The target is a DUF4087 domain-containing protein from Alphaproteobacteria, or possibly one domain of it. The site of interest combines strands that present aromatic, aliphatic and acidic side chains with neighbouring loops that offer backbone groups, a leucine and an arginine.

Target sequence: MPGLSILFFLLASPLETRCGWLDNPSPANWWLTDRDGEWVLMLQGAHDRNGFIDAPWDTGAGDWVETNGSYGYGCGCFIGSVDPATGWATSVIRVQPLPLAQCRQDPALPPR

The binder is a 112-residue nanobody (VHH) that starts as: EVQLVESGGGLVQAGGSLRLSCVASGIAIDKIIVAWYRQPPGNERDWVATIFRDEVFYADSVKGRFTVSRDNAKNTLYLQMNSLEPEDTATYYCWDLRRDIWGQGTLVTVSS

In silico complex, binder last:
């Protein structure tokens, strides 16, 4: 018995964990650089696209390098999804700050 | 070496128009996140617009009056400014967001 109705199938991006350099050098501009590329989390004027603004951040000893007042960069992961065609994170469920050493010791990342 | 050079500023009466240019060298303009910022006399820099891939984002204060466009063959970003107001008086900068590279700026003065 064919029980499958014809539905307009909405494709969802898979959830994954992506880790690398987490940049916030200026207000409302965030991205993460991992081994696969650079993923925009937020740009000024486009801050509500993927849940990043409301995503919980894990507590812990995440280090932060200040390059512009309180803005700068650190090491971390986000849990979510990306679209390589656009360069955006398409969902951000959670952010996990990490010690700087984890990114500095990773040969797949640009040195900092 | 990546460089950005702005031009096209000048004196214009309220209600008038100007087109600013930002010429990139050392990198293709369509491969970067580029923003227009402006600094009014005696004030901090304010965000005006950002272009990333095929998307442009505008500050509310300029929506409908300013338009960003790009000519990849000339490696140039444009800011078309219409219906100018005295409050638009500022030095205008283009900025490579990820590399933190600013141009020297071009002054726009809007007289009442």
């Amino acid at each position: 018995m064919p029980g499958l109705s014809i539905l307009f199938f909405l494709l969802a991006s898979p959830l994954e964990t992506r880790c690398g350099w987490l940049d916030n050098p200026s207000p409302a501009n965030w991205w993460l650089t991992d081994r696969d590329g650079e993923w925009v989390l937020m740009l000024q004027g486009a801050h509500d696209r993927n849940g990043f603004i409301d995503a919980p951040w894990d507590t812990g000893a995440g280090d932060w390098v200040e390059t512009n007042g309180s803005y700068g960069y650190g090491c971390g992961c986000f849990i979510g999804s990306v679209d390589p065609a656009t360069g955006w994170a398409t969902s951000v469920i959670r952010v996990q700050p990490l010690p700087l050493a984890q990114c500095r010791q990773d040969p797949a990342l640009p040195p900092r | 070496e990546v460089q950005l050079v702005e031009s096209g500023g000048g004196l214009v009466q309220a209600g008038g128009s100007l087109r600013l240019s930002c010429v990139a060298s050392g990198i293709a303009i369509d491969k970067i996140i580029v923003a227009w910022y402006r600094q009014p006399p005696g004030n901090e820099r304010d965000w005006v617009a950002t272009i990333f891939r095929d998307e442009v984002f505008y500050a509310d204060s300029v929506k409908g009056r300013f338009t960003v466009s790009r000519d990849n063959a000339k490696n140039t970003l444009y800011l078309q400014m219409n219906s100018l107001e005295p409050e638009d008086t500022a030095t205008y900068y283009c900025w490579d967001l990820r590399r933190d590279i600013w141009g020297q700026g071009t002054l726009v003065t809007v007289s009442s």

Residues are numbered sequentially along each chain, not by an antibody scheme. All structures and binding effects described here are computed predictions, and none is an experimental finding.

In the starting model, the binder's CDR2 lays Phe52 against target Val40, Leu43, Gly87 and Trp88, with binder Arg53, Glu55 and Phe57 also reaching the site. CDR3 brings Trp95, Leu97 and Arg98 to the area formed by target Ser26, Asn29, Trp31 and Glu38. The binder's Ile33 in CDR1 touches target Leu43, and its framework Trp47 rests on target Gln44 and Gly45. Each variant is made from, and compared with, the best design so far, called the current lead.

## R98F

Does R98F make a better binder, a worse binder or an equivalent one? It is predicted to make a better one.

In CDR3, the binder's Arg98 lies against target Trp31 and Glu38 and forms a salt bridge with the glutamate. Phenylalanine gives up that bridge, keeps both neighbours and also reaches target Val40. An aromatic ring beside a tryptophan and a valine probably gains more by burying nonpolar surface than the charge pair provides. This variant becomes the current lead.

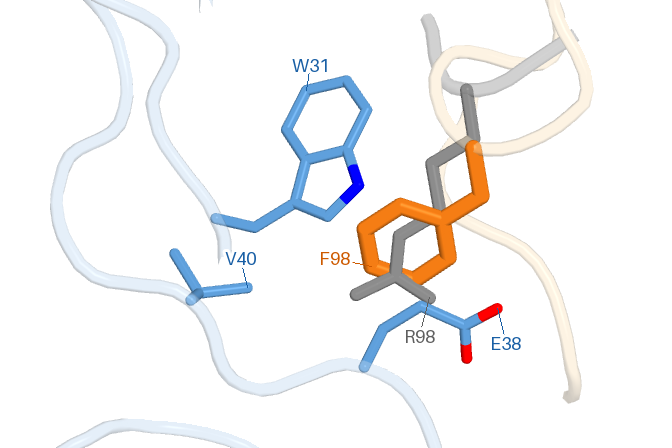
R98F is shown with the old side chain in gray, the new one in orange, and target Trp31, Glu38 and Val40 in blue. Throughout, dashed lines are the polar contacts of just the one model drawn; the discussion ignores those that don't recur across predictions.

## R53Q

What happens to binding in the R53Q variant? It is expected to stay about where it is.

The binder's Arg53, in CDR2, touches target Thr86 and hydrogen-bonds to the backbone of target Ala85. Glutamine still touches Thr86 and bonds to that residue's backbone instead. One backbone bond seems to stand in for another, with no evident need for a positive charge. The current lead keeps Arg53.

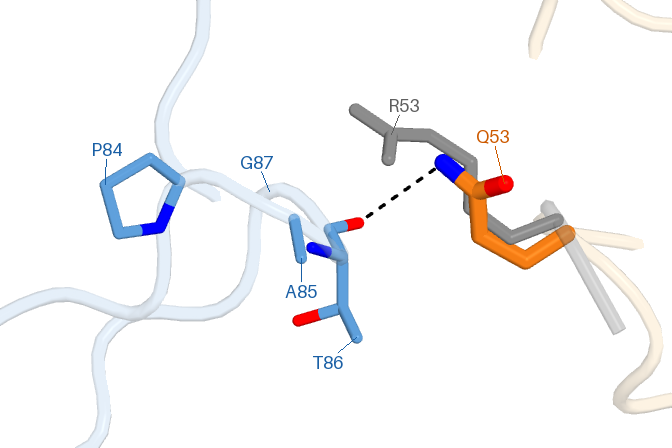
R53Q is shown beside target Pro84, Ala85, Thr86 and Gly87.

## E55Y

What is the consequence of E55Y for target engagement? The prediction is much weaker engagement.

The binder's Glu55, also in CDR2, forms a salt bridge with target Arg49 and a hydrogen bond with target Trp88. With tyrosine there, the nanobody cannot be placed reliably on the target, so its new contacts are unknown. A bulky, neutral ring is plausibly a poor substitute for a carboxylate that serves both partners. Glu55 stays.

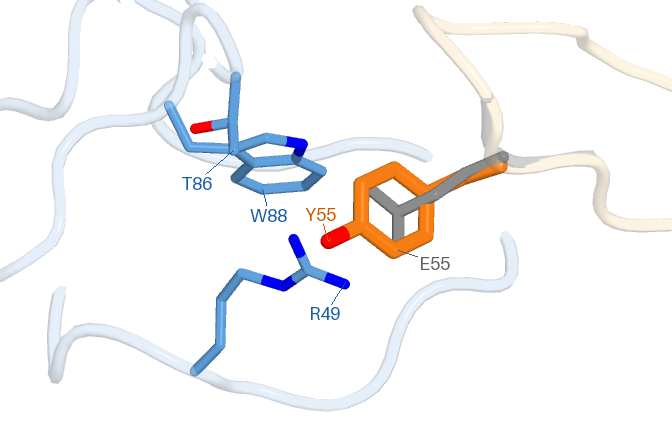
The E55Y variant is laid onto the earlier design's pose, with target Arg49, Thr86 and Trp88.

## E55Q with F98E

Is the binder better, worse or equivalent with E55Q and F98E together? It is computed to be far worse.

Glutamine keeps roughly the shape of binder Glu55 but lacks the charge that pairs with target Arg49. At binder position 98, glutamate replaces the ring lying on target Trp31, Glu38 and Val40, and could bring like charges together. No dependable complex emerges, and the loss cannot be assigned to either mutation alone. Neither is kept.

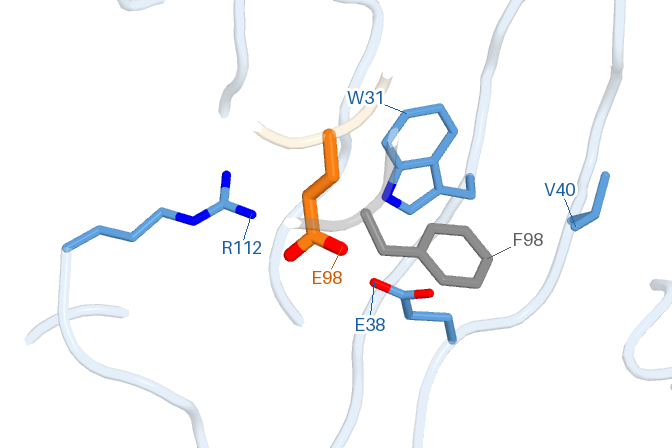
F98E is shown with target Trp31, Glu38, Val40 and Arg112.

## R53T

How does binding respond to R53T? In the model, it holds about level.

Threonine at binder position 53 keeps the contact with target Thr86 but loses arginine's hydrogen bond to the backbone of target Ala85, with nothing in its place. Taken with R53Q, this suggests that a backbone bond here adds little and that the position accepts polar side chains of different lengths. The current lead is unchanged.

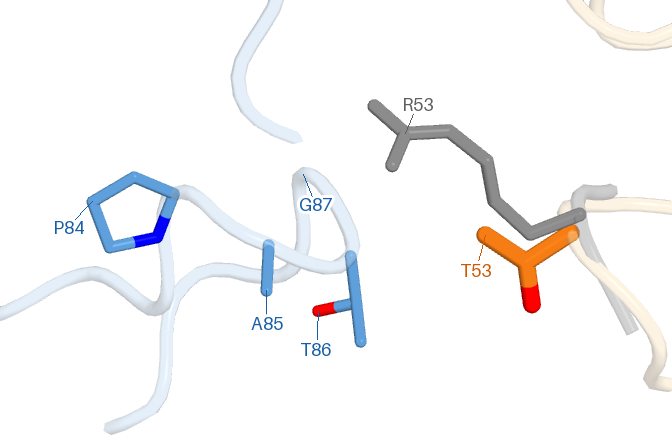
R53T is shown next to target Pro84, Ala85, Thr86 and Gly87.

## L97V with F98V

What do L97V and F98V together mean for target engagement? Engagement is predicted to be far weaker.

In the current lead, binder Leu97 sits against target Asn29 and Trp31, while binder Phe98 covers target Trp31, Glu38 and Val40. The double variant has no trustworthy bound arrangement. Valine is hydrophobic but short and branched close to the backbone, so it may fail to reach this surface, although the share of each mutation is unknown. Both are dropped.

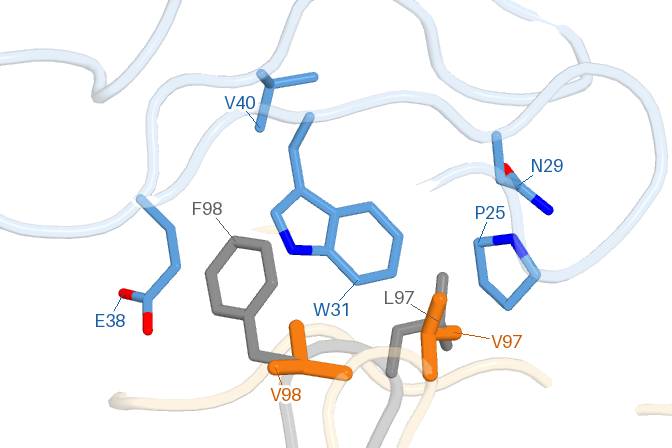
L97V and F98V are shown with target Pro25, Asn29, Trp31, Glu38 and Val40.

## F98K

Does F98K leave the binder better, worse or equivalent? It leaves it much worse, according to the prediction.

Lysine at binder position 98 touches target Trp31 and Glu38 and restores the salt bridge to the latter, but loses phenylalanine's contact with target Val40. Arginine and lysine both make this bridge, and both fare worse than phenylalanine. The likely lesson is that a broad nonpolar face suits this patch better than a complementary charge, which is costly to strip of water. Phe98 remains.

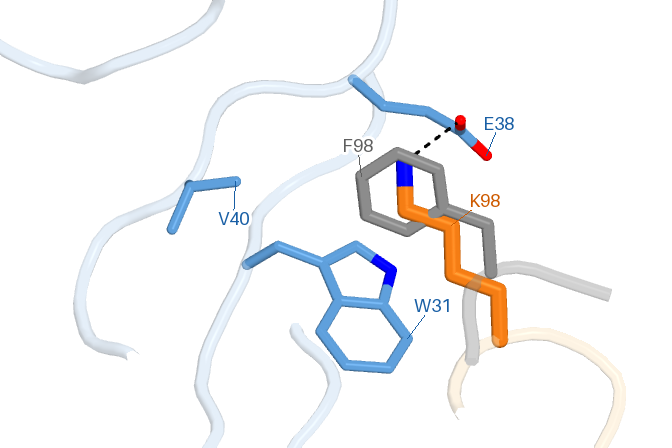
F98K is shown against target Trp31, Glu38 and Val40.

## E55S

What happens to binding with E55S? It is expected to fall sharply.

Serine is uncharged and probably too short to reproduce the links from binder Glu55 to target Arg49 and Trp88, though the modelled complex is too uncertain to show this. Since a small side chain fails here as well as a large one, the missing carboxylate is a likelier explanation than crowding. The mutation is not carried forward.

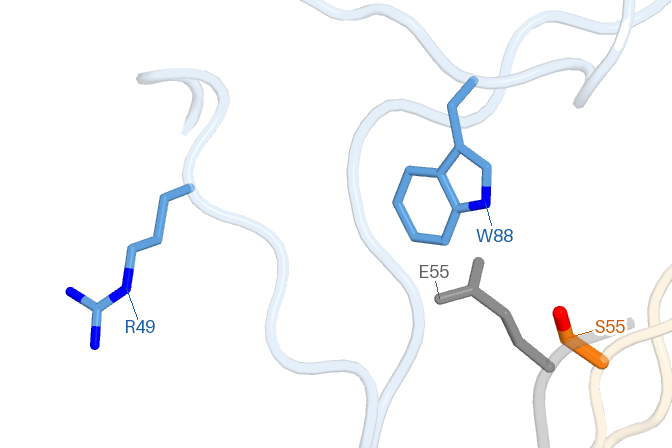
E55S is shown with target Arg49 and Trp88.

## F52V

How does F52V affect target engagement? Computed engagement becomes far weaker.

The ring of binder Phe52 spans target Val40, Leu43, Gly87 and Trp88, joining two stretches of the target chain. With valine, the model settles on no credible binding position. The smaller side chain would presumably leave much of this space empty, so being hydrophobic appears not to be enough. The variant is set aside.

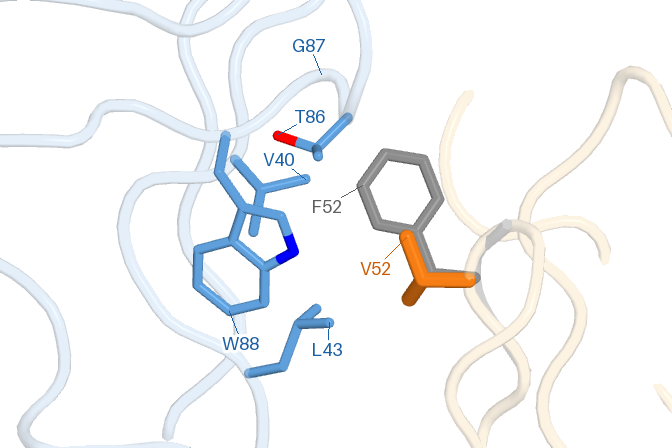
F52V is shown among target Val40, Leu43, Thr86, Gly87 and Trp88.

## A28I with F52Y

Do A28I and F52Y together give a better, worse or equivalent binder? The prediction is a better binder.

Tyrosine at binder position 52 retains the ring's contacts with target Val40, Leu43, Gly87 and Trp88, and adds a hydrogen bond to the backbone of Gly87. Binder position 28, in CDR1, makes no consistent contact with the target as either alanine or isoleucine. The new hydrogen bond is a plausible source of the gain, but neither mutation is tested alone, so the credit belongs to the pair. Both enter the current lead, alongside R98F.

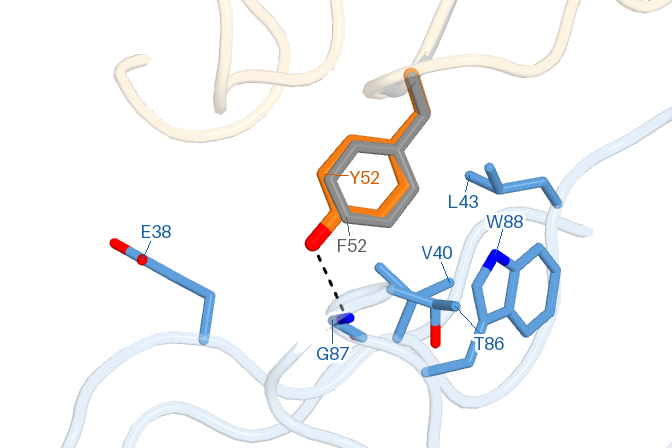
F52Y is shown with target Glu38, Val40, Leu43, Thr86, Gly87 and Trp88.

## E55R with F98Y

Where does binding go when E55R is combined with F98Y? It is predicted to drop a long way.

Arginine reverses the charge at binder position 55, which would turn the salt bridge with target Arg49 into a repulsion. Tyrosine adds a hydroxyl to binder Phe98, which in the current lead touches target Trp31 and Glu38. The variant yields no reliable interface to inspect. Earlier results make the charge reversal the natural suspect, but the effect of F98Y itself remains unknown. Neither mutation is adopted.

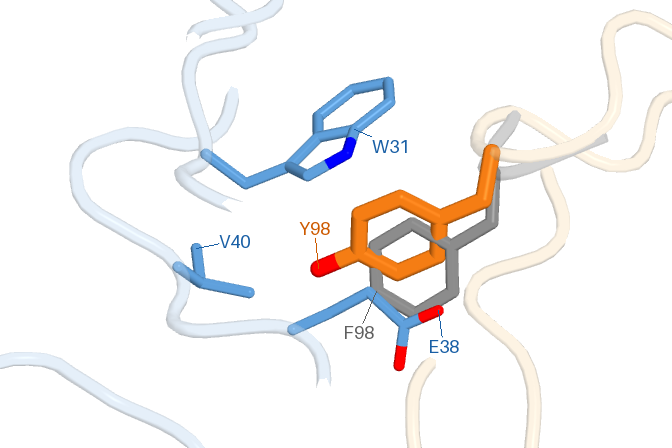
F98Y is shown with target Trp31, Glu38 and Val40, the variant being laid onto the earlier design's pose.

## F57Q

What follows from F57Q for target engagement? Much weaker engagement is expected.

In the current lead, the binder's CDR2 residue Phe57 lies along the target loop at Leu43, Gly45 and Ala46. Glycine and alanine leave the backbone accessible, which suits a flat ring. A flexible, polar glutamine probably covers that surface poorly, although this variant's placement is too doubtful to give new contacts. Phe57 is retained.

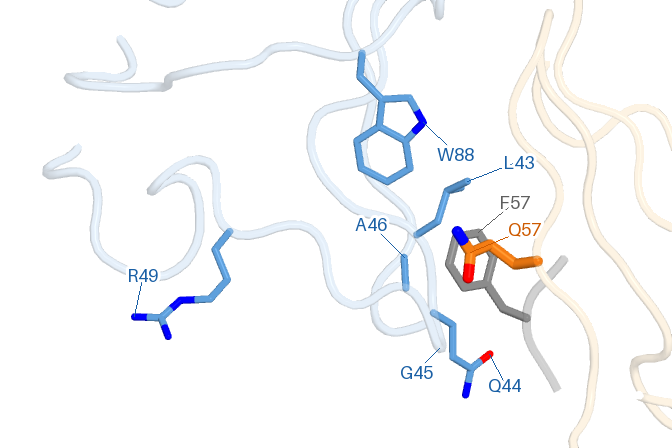
F57Q is shown with target Leu43, Gln44, Gly45, Ala46, Arg49 and Trp88.

## E55Y alongside Ile28 and Tyr52

With Ile28 and Tyr52 now in the binder, is E55Y better, worse or equivalent? It is again modelled as far worse.

The mutation removes the carboxylate that engages target Arg49 and Trp88, and once more no convincing complex results. The gain made elsewhere in the binder apparently does not compensate for those polar links. The current lead keeps Glu55.

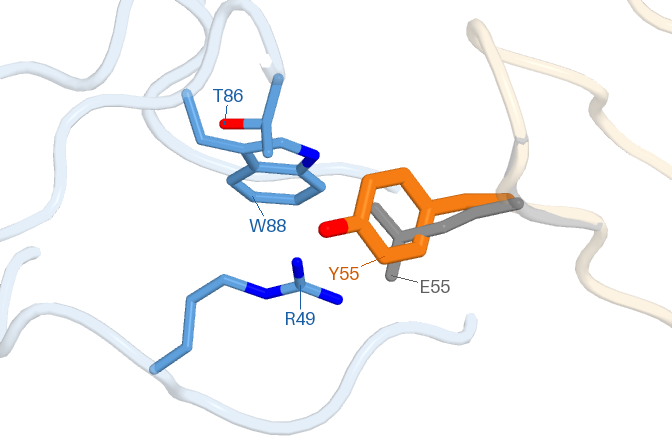
The E55Y variant is overlaid on the earlier design's pose, beside target Arg49, Thr86 and Trp88.

## V34L

What happens to binding in the V34L variant? It is predicted to go up.

Binder position 34, in CDR1, has no lasting contact with the target as valine or as leucine, so the contacts do not explain the result. Leucine might alter packing within the nanobody or the setting of its neighbour Ile33, but that is conjecture. V34L joins the current lead.

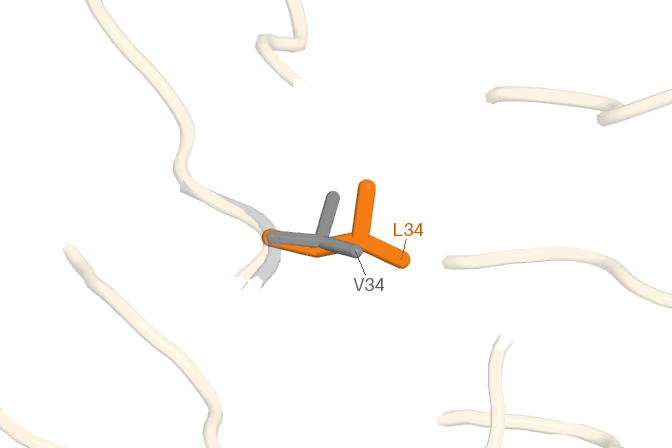
V34L is shown on the binder, with no target residue near enough to be drawn.

## L97M

What is the consequence of L97M for target engagement? Little or no change is predicted.

Methionine at binder position 97 meets target Asn29 and Trp31, just as leucine does. The two side chains are nonpolar and similar in volume, which probably lets them fill the same role. With no clear gain, the current lead keeps Leu97.

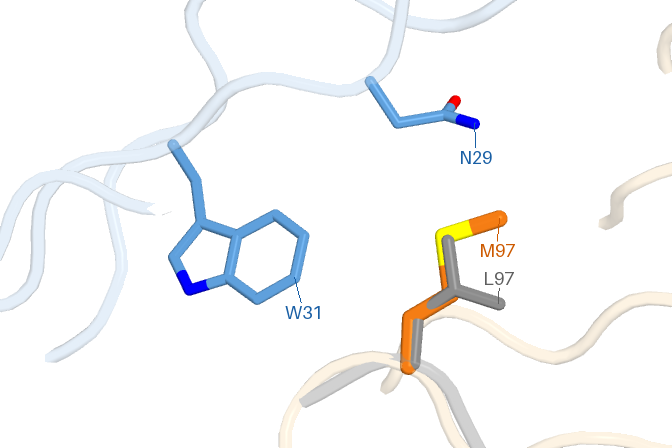
L97M is shown beside target Asn29 and Trp31.

## Y52E

Is Y52E a better binder, a worse binder or an equivalent one? It is computed to be far worse.

Glutamate at binder position 52 still touches target Leu43 and forms a hydrogen bond with target Trp88. However, tyrosine's snug fit against target Val40, Gly87 and Trp88 is gone, as is its bond to the Gly87 backbone. The nanobody also shifts on the target: binder Ile33 leaves target Trp31, binder Arg53 loses a hydrogen bond to the backbone of target Pro84, and binder Glu55 loses its bond to target Trp88. Together with F52V, this suggests that the ring helps position the surrounding interface. Tyr52 stays.

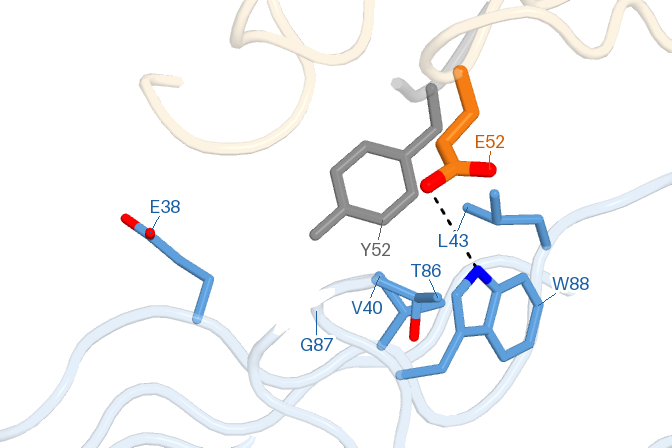
Y52E is shown with target Glu38, Val40, Leu43, Thr86, Gly87 and Trp88.

## The resulting design

The best design overall carries A28I, V34L, F52Y and R98F. It is predicted to bind far better than the starting nanobody, and its interface is modelled with confidence.

Its sequence is: EVQLVESGGGLVQAGGSLRLSCVASGIIIDKIILAWYRQPPGNERDWVATIYRDEVFYADSVKGRFTVSRDNAKNTLYLQMNSLEPEDTATYYCWDLFRDIWGQGTLVTVSS

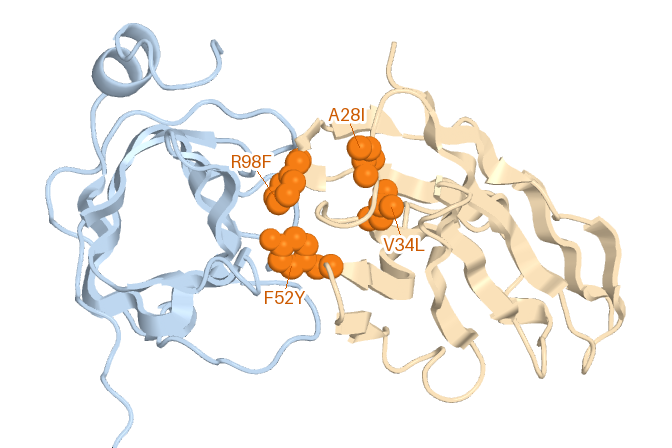
The whole final complex is shown with the target in pale blue, the binder in pale orange, and the side chains that differ from the start as orange spheres.

## What does this target want from a binder?

The predictions favor aromatic rings at binder positions 52, 57 and 98, together with glutamate at 55. Tyr52 covers target Val40, Leu43, Gly87 and Trp88 while bonding to the Gly87 backbone. Phe57 lies on the target loop around Gly45, and Phe98 rests on target Trp31 and Glu38. Binder Glu55 pairs with target Arg49 and Trp88, and every variant that replaces it is predicted to bind far worse.

Other binder positions allow more freedom. Position 97 does about equally well with leucine or methionine, and position 53 with arginine, glutamine or threonine. Leu34 is favored despite making no regular contact, while the value of Ile28 on its own is unknown.

The predictions argue against shrinking the ring at binder position 52 or exchanging it for an acid, putting glutamine at 57, shortening 97 and 98 together, and giving up the carboxylate at 55. They also disfavor a charged side chain at 98, even one that forms a salt bridge with target Glu38.